Biochemist: The target is a bacterial NUDIX hydrolase, and the binder is a nanobody, numbered sequentially rather than by an antibody scheme.

Target: MKSYTVCYLIRDDKILMLYRNKKEVDINKGKWIGVGGKIELGESPHESVKREVTEETGYILNECILRGMLIFVYNGITEYIYVFTSEDFSGEIITCDEGDLKYIPKQEILDLNIWEGDKYFLKDIIDDKKEFFVYRMEYENDKLIDVKKEQ

Starting nanobody: DVQLVESGGGLVQAGGSLRLSCAASGFTFNNYTMYWGRQAPGKGREWVSGIVAGSDITAYASSVKGRFTISRDNAKNTLYLQMNNLKPEDTALYYCVKREGVLDLSEFLSDSDLYWGQGTQVTVSS

What is the site like?

Structural biologist: It spans strands carrying Y4, F72, Y74, E79 and I81, a loop from K23 to N28, and helical glutamates E52, E55 and E56. The nanobody's CDR3 lies against the strands, while CDR2 meets the loop. Every structure and binding outcome here is a computer prediction, not a measurement.

Biochemist: With the starting nanobody as the reference, what do G50W, L103M, L105Q and E107M do?

Structural biologist: Predicted affinity is lower, with no reliable pose. In CDR3, L103 normally rests against target Y4, F72, E79 and I81, and L105 against Y4. Disturbing those leucines may cost nonpolar packing.

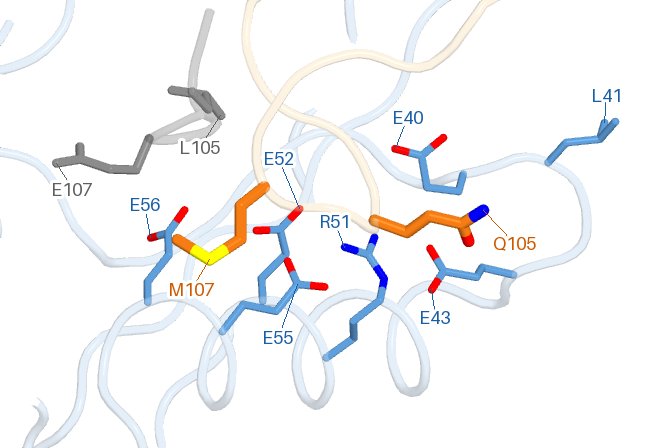
E107M and L105Q overlaid on the earlier pose near target R51, E52 and E55, with old side chains gray, new ones orange and the target blue. Only one of the repeated predictions is pictured each time, with dashes for its possible hydrogen bonds; a bond that most other predictions lack is treated as absent in the text.

Biochemist: And V52Y, L103P, F108Y and L109G?

Structural biologist: Computed binding goes down, and placement becomes uncertain. Proline lacks an amide hydrogen, so it could disrupt the backbone hydrogen bonding of L103 to target Y4 and E79.

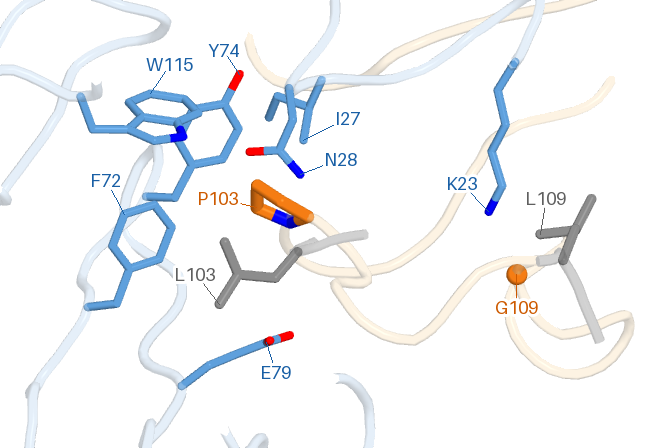
L103P and L109G with target F72, Y74 and E79.

Biochemist: What about G50N, I57Y, L103V and S106G?

Structural biologist: The modelled interface deteriorates, leaving no trustworthy pose. Valine is shorter than leucine and may underfill the patch around target F72 and I81, though the other substitutions could also contribute.

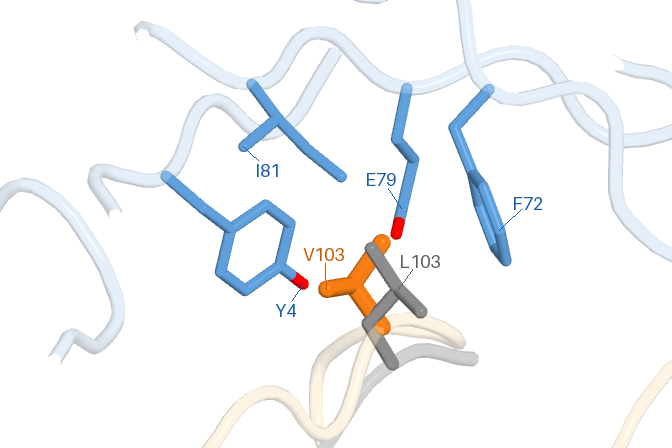
L103V with target Y4, F72 and I81.

Biochemist: Suppose we take G50S, G101Y, L105M and D113S.

Structural biologist: Predicted affinity is lower, without a convincing arrangement. Serine cannot replace the salt bridge from D113 to target K38, which is one possible cost.

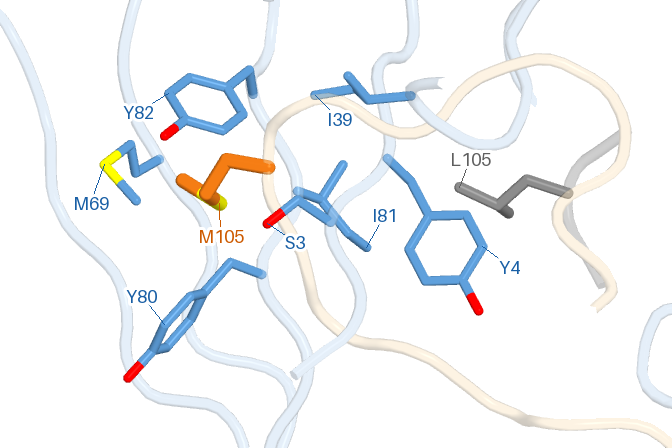
L105M overlaid on the earlier pose near target Y4 and I81.

Biochemist: How do N31F, D104N, L105F and L109N fare?

Structural biologist: Computed binding goes down, and the pose is unresolved. Phenylalanine cannot make the side-chain hydrogen bonds that N31 in CDR1 offers target N75, and at 105 it may fit poorly beside target Y4.

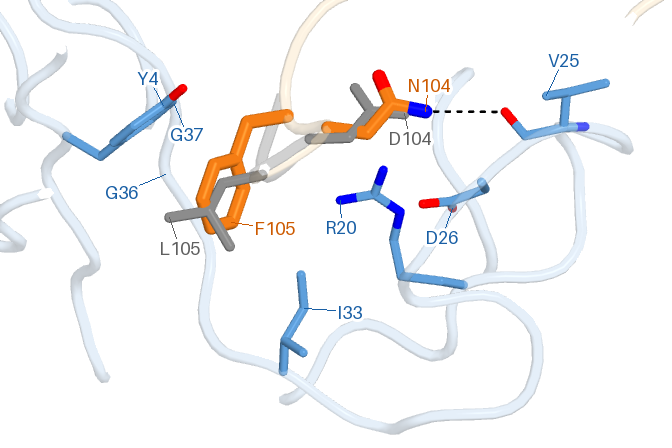
L105F and D104N with target Y4, R20 and D26.

Biochemist: Next, F29V, V102I, D104N and F108R?

Structural biologist: Predicted affinity is much higher, and this design becomes the reference. R108 forms a salt bridge with target E55, where phenylalanine only grazed the surface. N104 keeps its backbone bonds to target R20 and N28, giving up a salt bridge with K23 but escaping the like charge of D26. I102 retains valine's contacts with target Y74, I77 and E79, and V29 makes no lasting contact. Better charge matching plausibly helps, but no substitution is isolated.

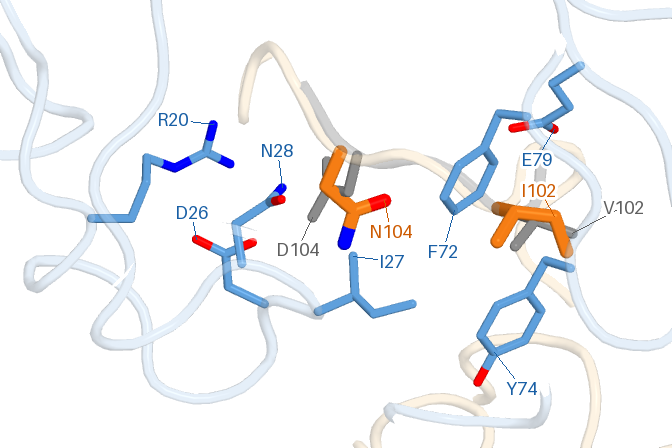
V102I and D104N with target D26, N28, Y74 and E79.

Biochemist: On that background, Y32F, G101A, R108L and D113E?

Structural biologist: The modelled interface deteriorates sharply, with no dependable pose. Leucine cannot pair with target E55, and the longer E113 might misplace the charge facing target K38.

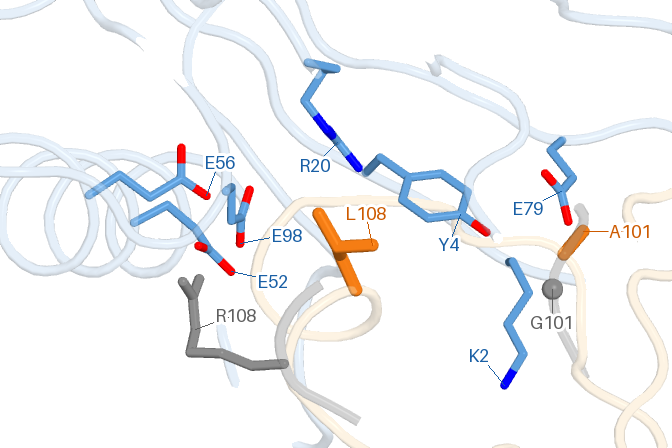
R108L and G101A overlaid on the earlier pose near target Y4, E52 and E56.

Biochemist: What happens with N104I, S106W, E107W and R108K?

Structural biologist: Computed binding goes down steeply. I104 loses the backbone bonds to target R20 and N28, W106 the hydrogen bond to E98, and W107 the salt bridge with R20. Neither tryptophan packs appreciably, and K108, although positive, fails to hold target E55.

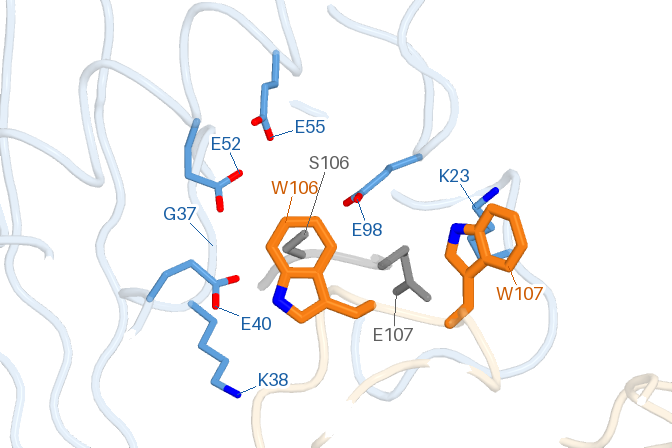
S106W and E107W near target K23, K38 and E98, with the old binder overlaid on the new pose.

Biochemist: And N31L, I102K, N104F and L105A?

Structural biologist: Predicted affinity is far lower, and docking is uncertain. Lysine brings charge where I102 lay against target Y74 and I77, while alanine probably leaves a gap beside target Y4.

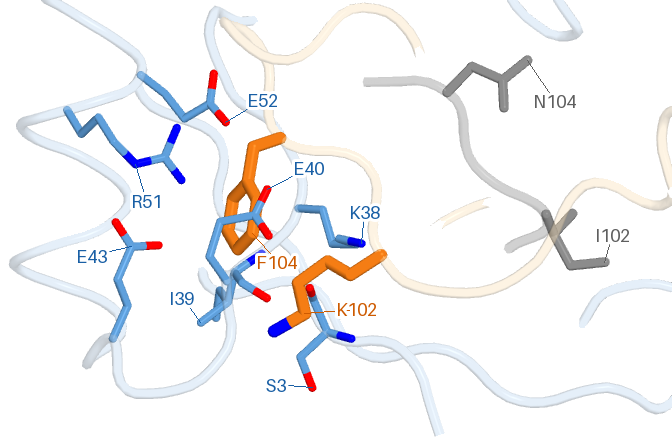
I102K and N104F overlaid on the earlier pose near target S3, K38 and E52.

Biochemist: Take T33G, G101A, L103K and D113F.

Structural biologist: Computed binding goes down heavily, with no credible pose. Lysine seems ill suited to the nonpolar surface of target F72 and I81, and F113 cannot form a salt bridge with target K38.

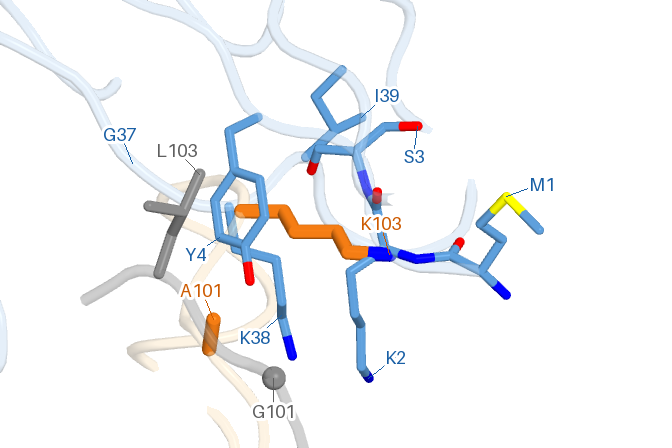
L103K and G101A overlaid on the earlier pose near target K2, Y4 and K38.

Biochemist: What of G54A, N104G, L105R and R108L?

Structural biologist: The modelled interface deteriorates. A54 gains contact with target N141, and R105 pairs with target E52 and E55, albeit near the positive R51. But packing from 105 on target Y4 and G37 disappears, as do the backbone bonds from 104 and the salt bridge from 108. The new charge pairs apparently cannot compensate.

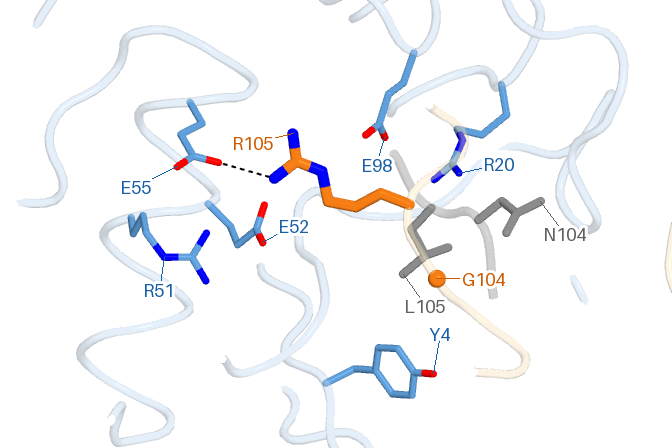
L105R and N104G near target Y4, E52 and E55, with the old binder overlaid on the new pose.

Biochemist: How about G50Y, G54V, I102M and S110L?

Structural biologist: Predicted affinity is much lower, and no pose is convincing. Both CDR2 glycines gain bulk close to the target, and flexible methionine replaces I102 against target Y74. The contacts don't single out a cause.

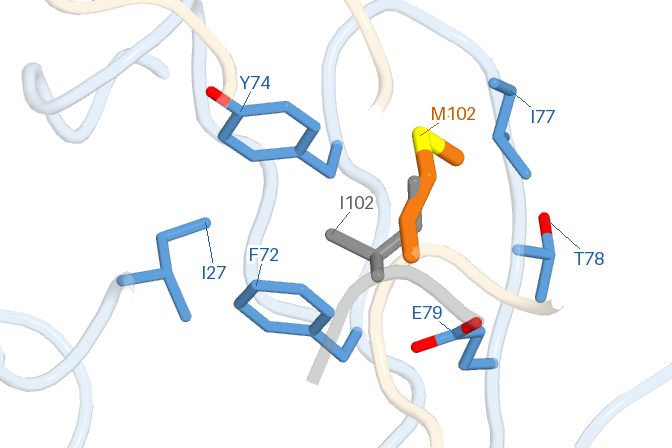
I102M overlaid on the earlier pose near target Y74, I77 and E79.

Biochemist: Then Y32F, G54L, A59S and N104S?

Structural biologist: Computed binding goes down sharply. Yet F32 still touches target I77, S104 keeps the backbone bonds, L54 adds packing on target Y74 and N141, and S59 adds a hydrogen bond to target E24. These contacts don't explain the drop.

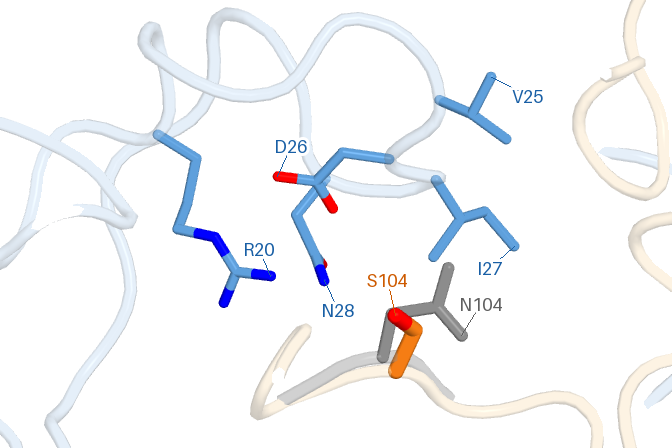
N104S with target R20, D26 and N28.

Biochemist: What follows from G54M, L105T, S106D and R108F?

Structural biologist: The modelled interface deteriorates, and the nanobody shifts. M54 reaches target Y74 and N75, and D106 pairs with K38, though near the target's negative E40. T105 trades packing on target Y4 for polar contacts, F108 loses E55, and N104 releases R20 and N28. Those losses seem to outweigh the gains.

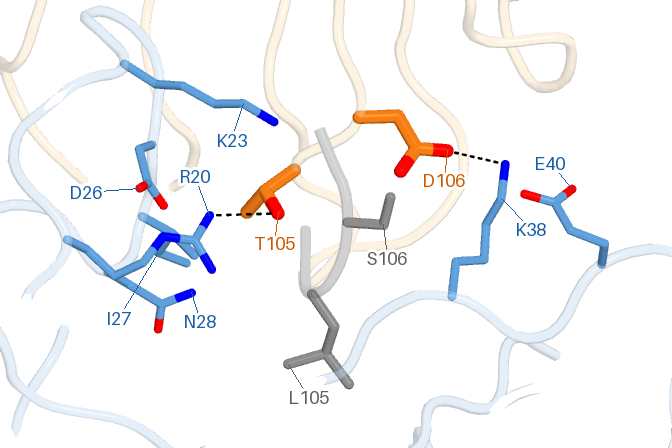
L105T and S106D near target R20, K38 and E40, with the old binder overlaid on the new pose.

Biochemist: Consider G50Y, I102L, L105Y and S106R.

Structural biologist: Predicted affinity is far lower, in a shifted pose. Y50 engages target V25 through I27, but the nanobody's Y35 and V52 lose V25. L102 leaves target Y74, Y105 moves from Y4 to F72, and R106 loses the bond to E98. The added bulk may displace the nanobody.

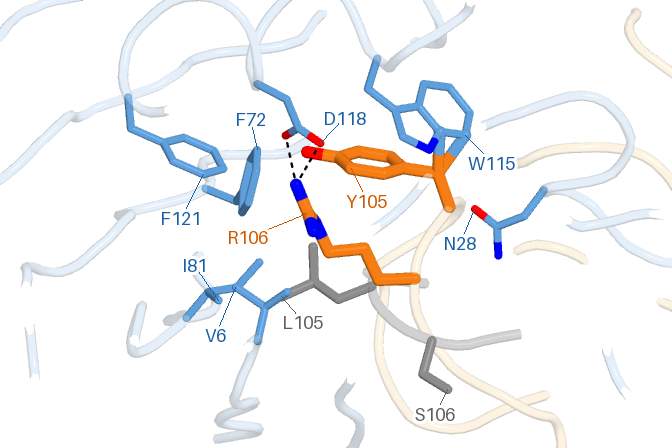
L105Y and S106R near target N28, F72 and W115, with the old binder overlaid on the new pose.

Biochemist: And N30L, G101W, L105I and E107G?

Structural biologist: Computed binding goes up, making this the reference. W101 covers target K2, S3, Y4 and K38, where glycine made little contact. I105 keeps target Y4 and G37 and adds G36 and I81, while L103 gains W115. G107 gives up the salt bridge with target R20 but avoids the like charge of D26, and L30 loses a hydrogen bond to target N141. Fuller packing is a likely contributor, though the credit can't be divided.

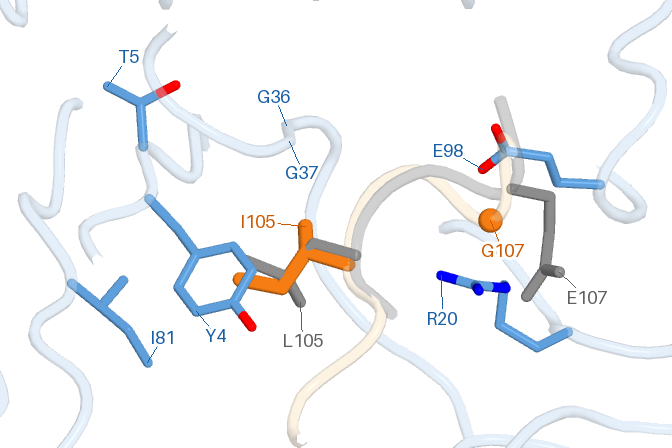
L105I and E107G with target Y4, R20, G36 and I81.

Biochemist: From there, Y35A, G54S, N104D and S106K?

Structural biologist: The modelled interface deteriorates. S54 gains hydrogen bonds to target Y74, N75 and N141, and K106 pairs with E52 and E55, near the target's positive R51. However, A35 loses target V25, D104 swaps its backbone bond from N28 to Y4, and S112 releases K38. The extra polar contacts apparently don't cover the losses.

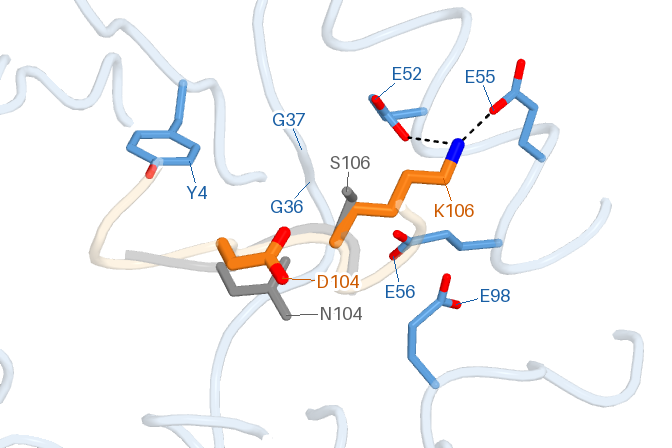
S106K and N104D with target Y4, E52 and E55.

Biochemist: What do G50I, W101S, L103I and R108I give?

Structural biologist: Predicted affinity is much lower, with no reliable placement. Serine removes the broad ring over target Y4, isoleucine reshapes the side chain facing F72 and I81, and I108 cannot replace arginine's salt bridges to target E52, E55 and E56.

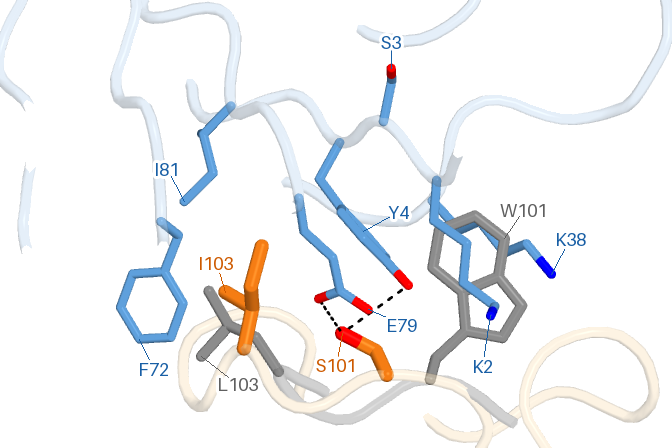
L103I and W101S with target Y4, K38, F72 and I81.

Biochemist: Which design is best overall?

Structural biologist: The one carrying F29V, N30L, G101W, V102I, D104N, L105I, E107G and F108R. Its modelled interface is confident and greatly improved over the start.

Final nanobody: DVQLVESGGGLVQAGGSLRLSCAASGFTVLNYTMYWGRQAPGKGREWVSGIVAGSDITAYASSVKGRFTISRDNAKNTLYLQMNNLKPEDTALYYCVKREWILNISGRLSDSDLYWGQGTQVTVSS

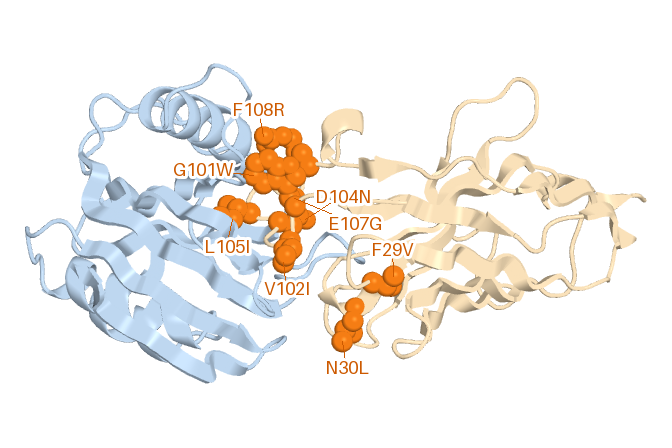
The final complex, with the target pale blue, the nanobody pale orange and substituted side chains as orange spheres.

Biochemist: So what does this target want?

Structural biologist: The predictions favor a hydrophobic CDR3 stretch against the target's strands: tryptophan at 101, isoleucine at 102 and 105, and leucine at 103, with backbone hydrogen bonds to target Y4, R20 and E79. They favor neutral asparagine at 104 near target D26, arginine at 108 facing the helical glutamates, and aspartate at 113 opposite target K38. Around this core, the nanobody's N31 hydrogen-bonds to target N75, and its Y35 and V52 pack on target V25.

They disfavor designs that replace L103, put charge into the hydrophobic positions, remove R108, or enlarge G50 or G54, even when new contacts appear. Since substitutions always come in groups, these preferences are inferences from combinations.